The target is a TF-B3 domain-containing protein from Prunus armeniaca.

Target sequence: MAEIPQYMLTRLSDLKIEPQQIVHNVAEITFSQNDMTTDNLHLQQQLGDNLCGIPTNKTRKVFFMGPNSLQTGEMYLMSVGNHGHVLTRGWNQIVSQEMFRAGEIVHMSAFRDRFDILWILMHYKYKMHL

Starting antibody Fv, numbered sequentially along each chain: VH: EVQLVQSGPELKKPGASVKVSCKASGYTFTGYFINWVRQAPGQGLEWMGWIHAGSGDTTYADDFKGRFVFSLDTSVSTAYLQISSLKAEDTAVYYCERKFLESNWGQGTLVTVSS VL: DIQVTQSPSSLSASVGDRVTITCITSTDVRSRLNWYQQKPGKVPKLLISGGKHVRPGVPSRFSGSGSGTDFTLTISSLQPEDVATYYCLQNYDDPETFGQGTKVEIK

A model of the two together, with the target as the first chain:
């Protein structure tokens, strides 16, 4: 069973986006208050130097799709040593458009599109089931 | 339909300032980057940097750090390029561009700097 | 910074000729290379994204190929309305970098 919810797959299809090399559940994120008020989301899980066939030991522009808004978005996935990463330079807009709140838990999945653009998807772990 | 409409041509003297506007319509302005591109007369295209229309964060190419400032007024879905201490070498057409899935360009703003 | 070397800088060809323009990047940019057409006095227009994906509304005589460091734009049968300067752009890393441009003319 794919962990990306069907409604997101439908939205991607409507945008003519063909996911390639999907990595499900690359991170599970519990939002802190600081995550909601700064333009930085520090990812607790180490993503390494490659995600979906794209080197991530350098800062990468990423496209975003979230669980609560029909709007997509752009931001950066910034490399911060020891294979760590931060979502930044657009994260505070994502918080606003998705109406994220501290204490919420999301799963993060990723894929590469056919143009070799990295996409970050956030979706609820349980409430999007089924 | 995505549209970027820029302000009209400017004739300036060295040392002055100019502010070019880029008004967006047809999409949710705050979700995406606006890129700025320069083209000097008879020359190629030159990426200047971007501003994220929602967060206000910027990146400038090295040659454009200092006198070139990107800004926003999100209440009117407008990005701005301000150039201070104008020099003759700043004479160029300045474009704004949105590059999400497609590439949508403003019509360009000619800035002429001459004595 | 990723260097992008575009060649030739100009070319002159007859209507109906096959035209090729190349871009070489200094490092692997995967498929993150776009081709733009700028007709005289006009704004640039995206023709091809991701190295090879022809944008809607672009005539079928335009095609792109390549990935990594070597990219080619091909016009299979040059038409009078194709007189323009063509640019490639890598947008894999900041700063984004344009090729120097290729001016295409009719003999």

All structures and binding outcomes here are predictions from modeled interfaces, not measurements.

The first design changed VH Phe33 to Val and VH Asp57 to Gly. Phe33 lay against the target's Lys61, Glu74, Met75 and Tyr76, while Asp57 touched target Arg89 near the like-charged Asp39. The pair greatly underperformed the starting baseline in silico. No reliable pose emerged, perhaps because both smaller residues gave up packing.

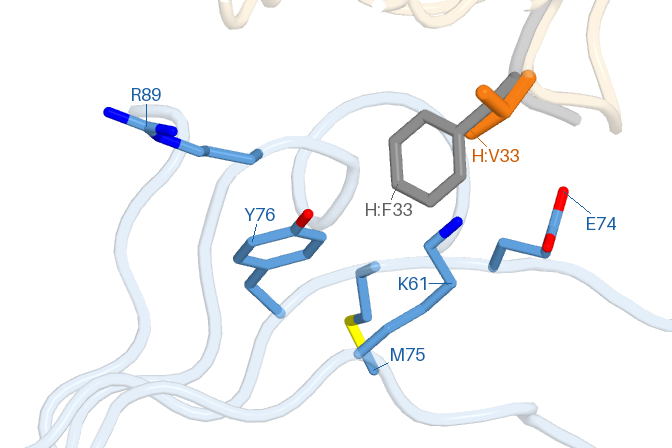
VH Phe33 to Val overlaid on the baseline pose near target Lys61, Glu74 and Tyr76, with the old side chain gray, the new one orange and target residues blue. These views use one predicted model apiece and draw its polar contacts as dashes; the description keeps to bonds found in a majority of the models.

Next came VH His52 to Tyr and VH Asp57 to Tyr. His52 hydrogen-bonded to the backbone of target Glu74 and touched Arg89, Gly90 and Gln93, with Asp57 also against Arg89. Predicted binding was sharply reduced. The complex could not be modeled with confidence, and two bulky rings may have crowded this patch.

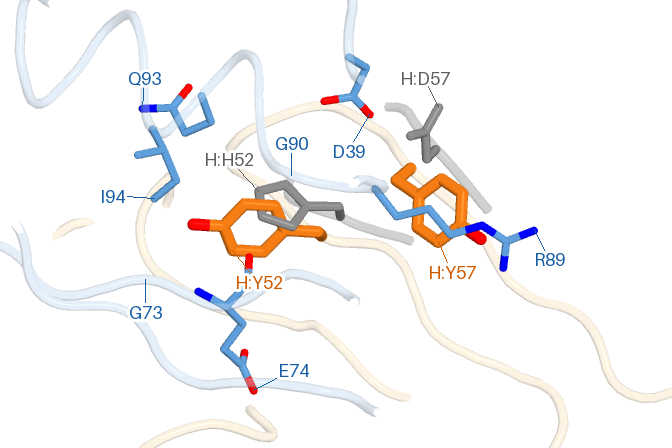
VH His52 to Tyr and Asp57 to Tyr overlaid on the baseline pose near target Asp39, Glu74 and Arg89.

VH Leu101 to His was paired with VL Asp94 to Tyr. The leucine rested on target Ile17, and the aspartate hydrogen-bonded to target Tyr76. The result was a large predicted loss, with no dependable pose. A polar ring may suit the hydrophobic spot poorly, or the aspartate's bond may have been missed.

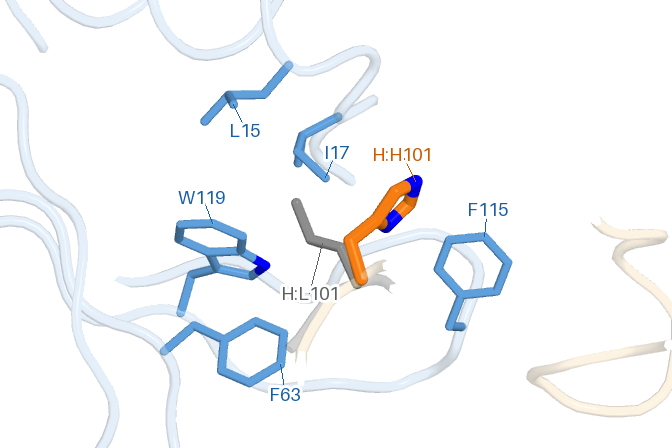
VH Leu101 to His overlaid on the baseline pose near target Leu15, Ile17 and Phe63.

Another design combined VH Tyr32 to Pro with VH Gly54 to Tyr. Tyr32 hydrogen-bonded to target Thr72 and leaned on Glu74, while Gly54 only grazed target Gln93. It fell far below the baseline in silico, and its placement was uncertain. Proline cannot reproduce tyrosine's side-chain bond and might also distort CDR-H1.

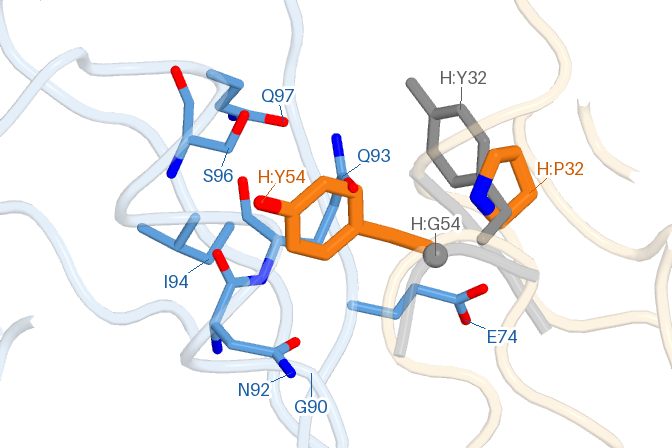
VH Tyr32 to Pro and Gly54 to Tyr overlaid on the baseline pose near target Glu74 and Gln93.

VH Phe100 to Tyr came with VL Arg30 to Pro. Phe100 nestled among the target's Phe63, Thr72, Glu74 and Trp119, and Arg30 touched target Pro55 and Asp116. Predicted binding dropped steeply, leaving no trustworthy pose. The added hydroxyl may have been hard to bury, or proline may have bent CDR-L1.

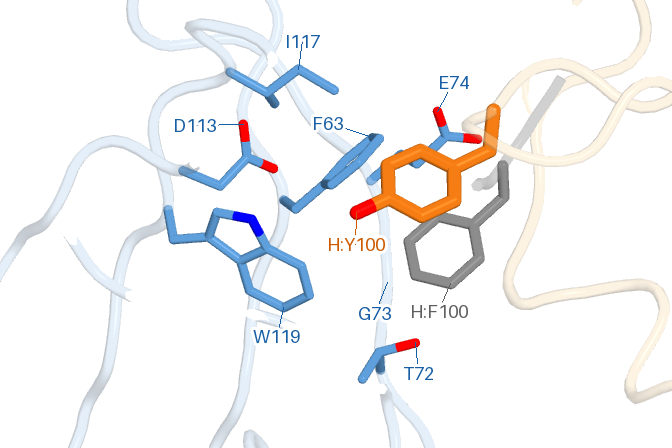
VH Phe100 to Tyr overlaid on the baseline pose near target Phe63, Thr72 and Trp119.

VH Gly54 to Asn and VL Tyr92 to Gln followed. The glycine brushed target Gln93, while the tyrosine lay against target Arg60 and bonded to it through its backbone. This design underperformed badly in silico and found no convincing orientation. Glutamine could keep a backbone bond, but would lack the ring's broad surface against arginine.

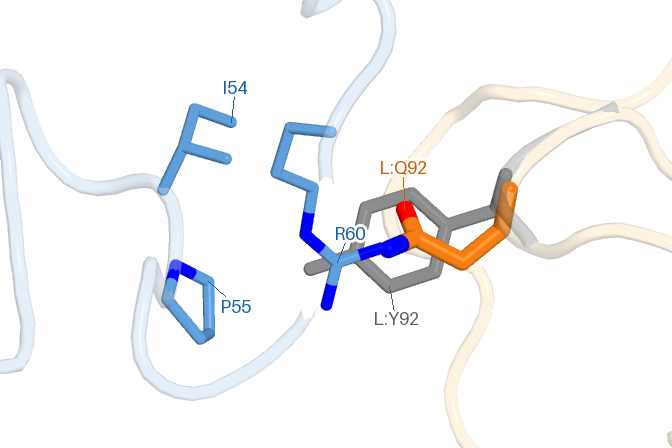
VL Tyr92 to Gln overlaid on the baseline pose near target Pro55 and Arg60.

The next mutations were VH Ala53 to Gly and VL His53 to Val. The alanine had no consistent target contact, and the histidine sat against target Arg114 and Phe115. Predicted binding improved, making this the new baseline. Valine kept both neighbors, while VH Tyr32 gained contact with target Gly73 and VH Leu101 with target Leu15. Gly53 still made no steady contact. Valine may suit the phenylalanine better, or glycine may have let CDR-H2 settle.

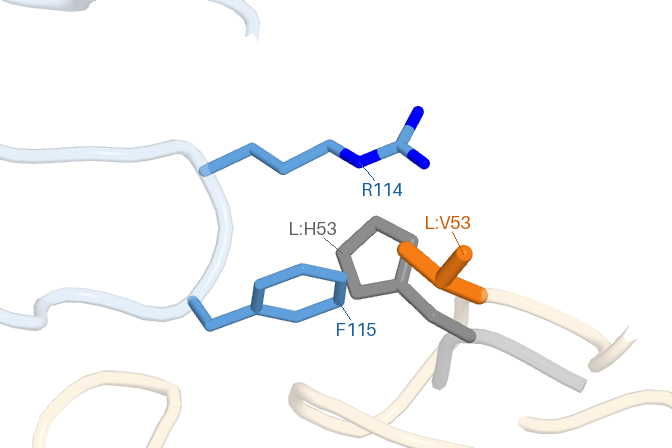
VL His53 to Val beside target Arg114 and Phe115.

On that background, VH Gly31 to Leu joined VH Phe33 to Leu. Both old residues hydrogen-bonded to target Glu74 through their backbones, and Phe33 also touched target Lys61, Met75 and Tyr76. The design outperformed the baseline in silico and replaced it. Leu31 reached target Gln71 on a strand and Gln93 and Gln97 on a helix. Leu33 touched only Glu74, and both backbone bonds survived. New packing along the glutamines plausibly helped, though the mutations were not tested separately. Phenylalanine was evidently dispensable here, so the earlier valine design may have suffered from its branching near the backbone or its partner mutation.

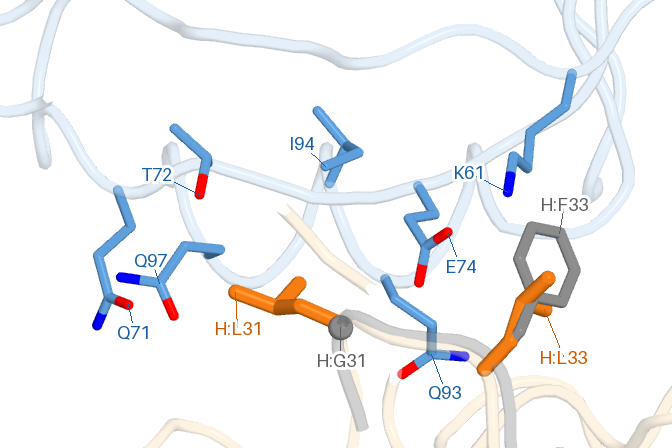
VH Gly31 to Leu and Phe33 to Leu among target Gln71, Glu74, Gln93 and Gln97.

In CDR-L1, VL Ser31 to Tyr was combined with VL Arg32 to Lys. Ser31 touched target Asp116 and bonded to it through its backbone. Arg32 hydrogen-bonded to the backbone of target Phe115 and lay along Asp116 and Ile117. A heavy predicted loss followed, with the pose unresolved. Tyrosine may have been too large, and lysine keeps arginine's charge without its flat hydrogen-bonding group.

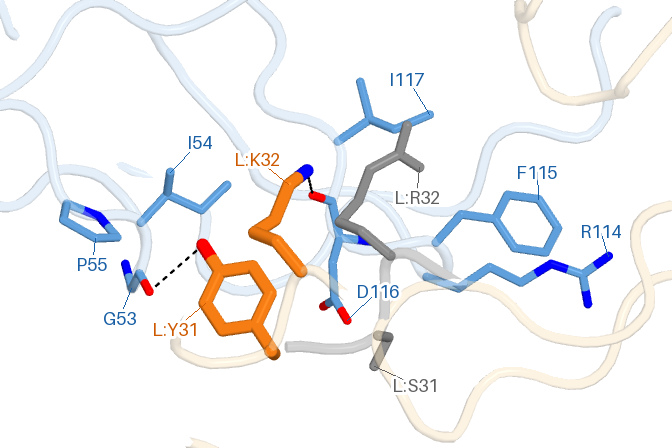
VL Ser31 to Tyr and Arg32 to Lys near target Phe115, Asp116 and Ile117.

VH Leu31 to His was then tried with VL Ser31 to Lys. The leucine lay against the target's glutamines, and the serine against target Asp116. Predicted binding was greatly reduced, and no clear binding mode appeared. Although lysine complements aspartate in charge, this position may favor a small residue, and histidine may have fitted the glutamines poorly.

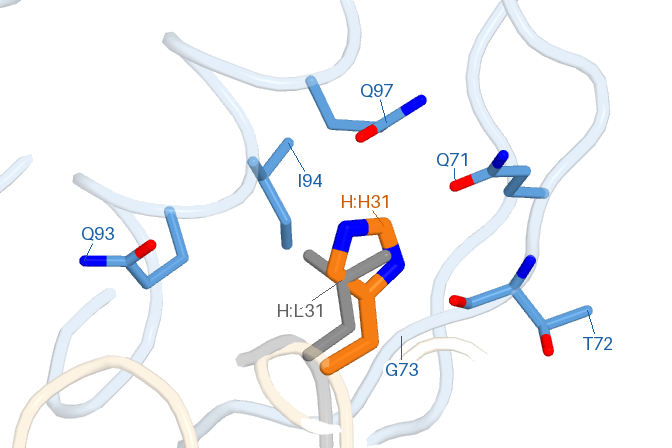
VH Leu31 to His near target Gln71, Gln93 and Gln97.

Another pairing was VH Leu101 to Ile with VL Arg55 to Ile. Leu101 touched target Leu15 and Ile17, while Arg55 sat near the like-charged target Arg114. The design strongly underperformed in silico and lacked a credible pose. The contacts do not readily explain this, though leucine's exact shape may matter.

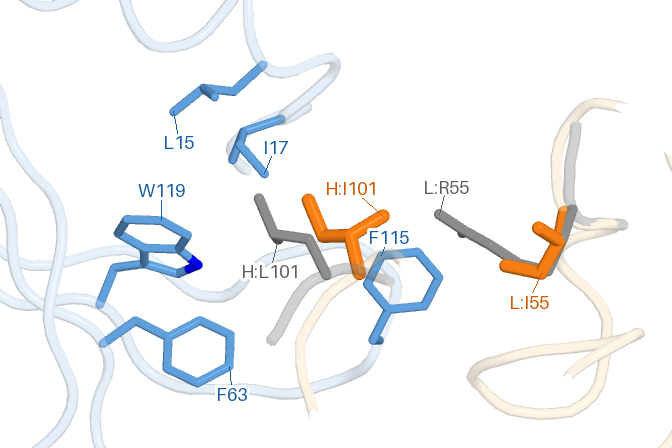
VH Leu101 to Ile and VL Arg55 to Ile overlaid on the baseline pose, with target Leu15, Ile17 and Phe115.

VL Ser49 to Ile went in with VL Tyr92 to Glu. The framework serine skimmed target Phe115, and the tyrosine both touched and hydrogen-bonded to target Arg60. The predicted loss was large, with no settled pose. Glutamate offered an opposite charge to Arg60, but like glutamine it removed the ring, which may matter more.

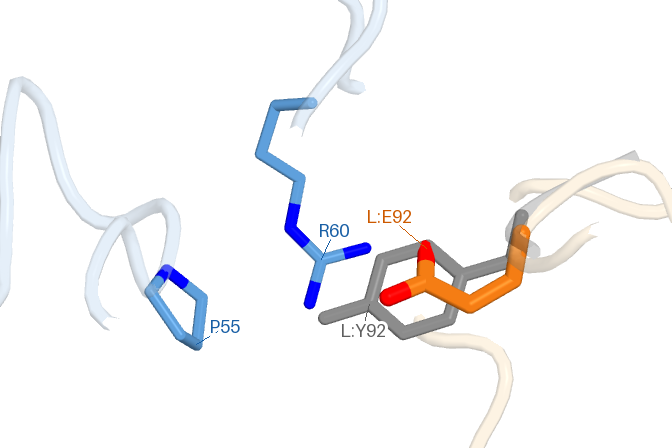
VL Tyr92 to Glu overlaid on the baseline pose near target Pro55 and Arg60.

VH Leu31 to Ala accompanied VL Gly50 to Trp. Leu31 spanned target Gln71, Gln93 and Gln97, while Gly50 just reached target Phe115. Predicted binding fell drastically, and the model could not place the antibody reliably. Alanine would shed packing, but glycine had been tolerated there, so crowding by tryptophan is also a suspect.

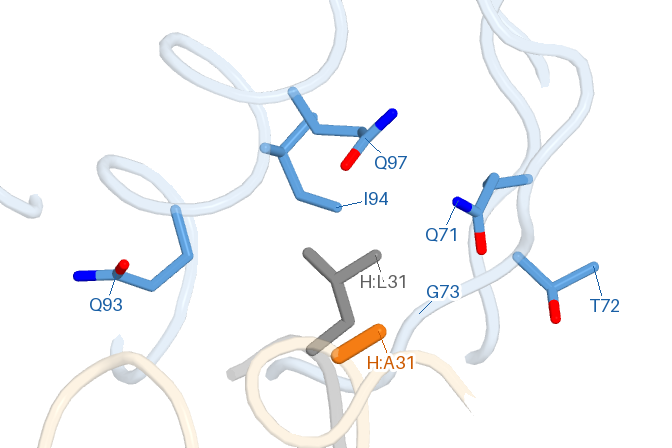
VH Leu31 to Ala overlaid on the baseline pose near target Gln71, Gln93 and Gln97.

Then came VH Lys99 to Arg and VL Asn91 to Asp. The lysine lightly touched target Lys61 and Glu74, and the asparagine had no persistent target contact. This gave a predicted gain and became the baseline. Arg99 sat near the like-charged Lys61, and Asp91 still made no steady contact. VH Leu101 gained target Phe63, while VH His52 lost contact with target Gln93 and VH Thr59 lost its bond to target Arg89. These changes offer no clear explanation, though CDR-H3 may have seated better.

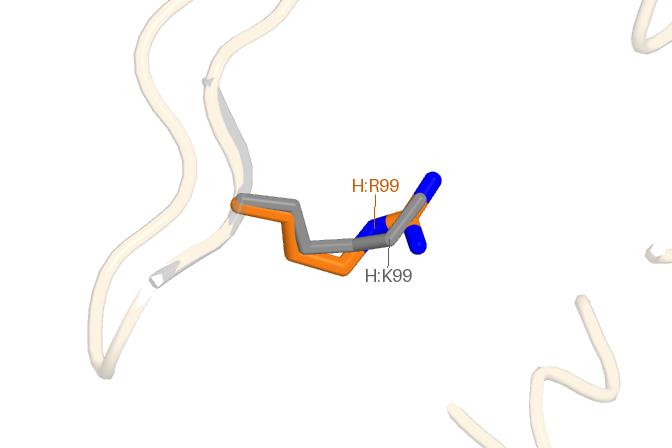
VH Lys99 to Arg, with no target residue close enough to be drawn.

VL Arg32 to Asp was combined with VL Ser49 to Met. Arg32 bonded to the backbone of target Phe115 and touched Asp116 and Ile117, while Ser49 also met Phe115. The design underperformed by a wide margin in silico. Met49 kept its contact and VH Leu101 gained target Trp119, but Asp32 lost the arginine's interactions and sat near the negative Asp116, which VL Arg30 no longer touched. Lost bonding and charge repulsion probably both contributed.

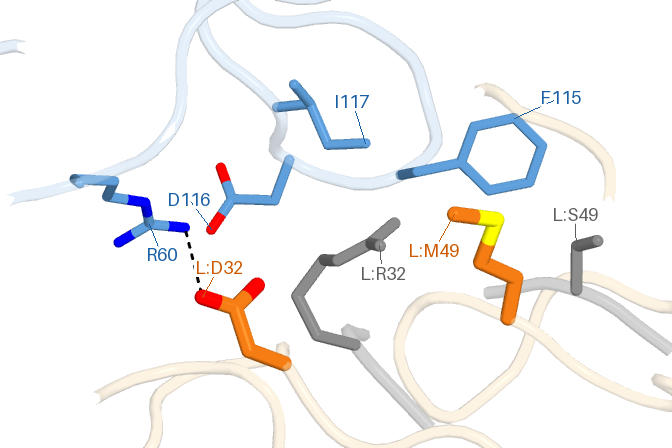
VL Arg32 to Asp and Ser49 to Met near target Phe115, Asp116 and Ile117.

VH Leu31 to Ile was paired with VL Gly50 to Leu. The leucine rested against the target's glutamines, and the glycine was at the edge of target Phe115. Predicted binding was much reduced, without a well-defined pose. Isoleucine's branching may fit poorly, or VL position 50 may have little room for a side chain.

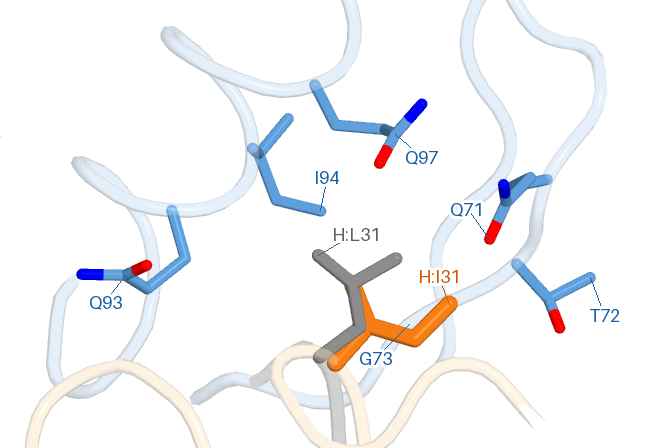
VH Leu31 to Ile overlaid on the baseline pose near target Gln71, Gln93 and Gln97.

The best design carried VH Gly31 to Leu, Phe33 to Leu, Ala53 to Gly and Lys99 to Arg, with VL His53 to Val and Asn91 to Asp. It far outperformed the start in silico, with a confidently modeled interface.

Final sequence: VH: EVQLVQSGPELKKPGASVKVSCKASGYTFTLYLINWVRQAPGQGLEWMGWIHGGSGDTTYADDFKGRFVFSLDTSVSTAYLQISSLKAEDTAVYYCERRFLESNWGQGTLVTVSS VL: DIQVTQSPSSLSASVGDRVTITCITSTDVRSRLNWYQQKPGKVPKLLISGGKVVRPGVPSRFSGSGSGTDFTLTISSLQPEDVATYYCLQDYDDPETFGQGTKVEIK

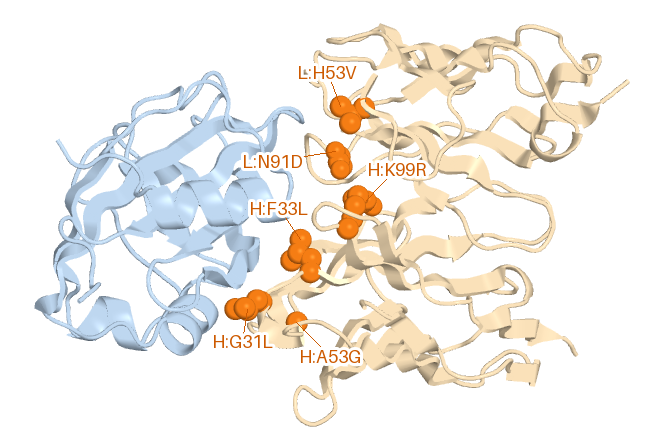
The final complex, with the target pale blue, the binder pale orange and the side chains that differ from the start as orange spheres.

For this target, the predictions favor a CDR-H1 that hydrogen-bonds to the strand at Gln71 to Glu74, with leucines at VH 31 and 33 and tyrosine at VH 32. VH Trp50 covers target Tyr76 and Arg89, and VH His52 bonds to the Glu74 backbone. The target's hydrophobic patch of Ile17, Phe63 and Trp119 appears to suit nonpolar VH Phe100 and Leu101.

The target's loop and strand at Arg114 to Ile117 favor VL Arg32, small residues at VL 31, 49 and 50, and a compact hydrophobic one at VL 53. Its positive Lys58 and Arg60 are met by salt bridges from VL Asp93, with the ring of VL Tyr92 against Arg60, while VL Asp94 bonds to target Tyr76. The predictions argue against negative charge beside target Asp116, proline in either CDR1, bulk at VH 54 or VL 50, and assuming that similar side chains are interchangeable. Because every mutation came with a partner, these preferences remain inferences.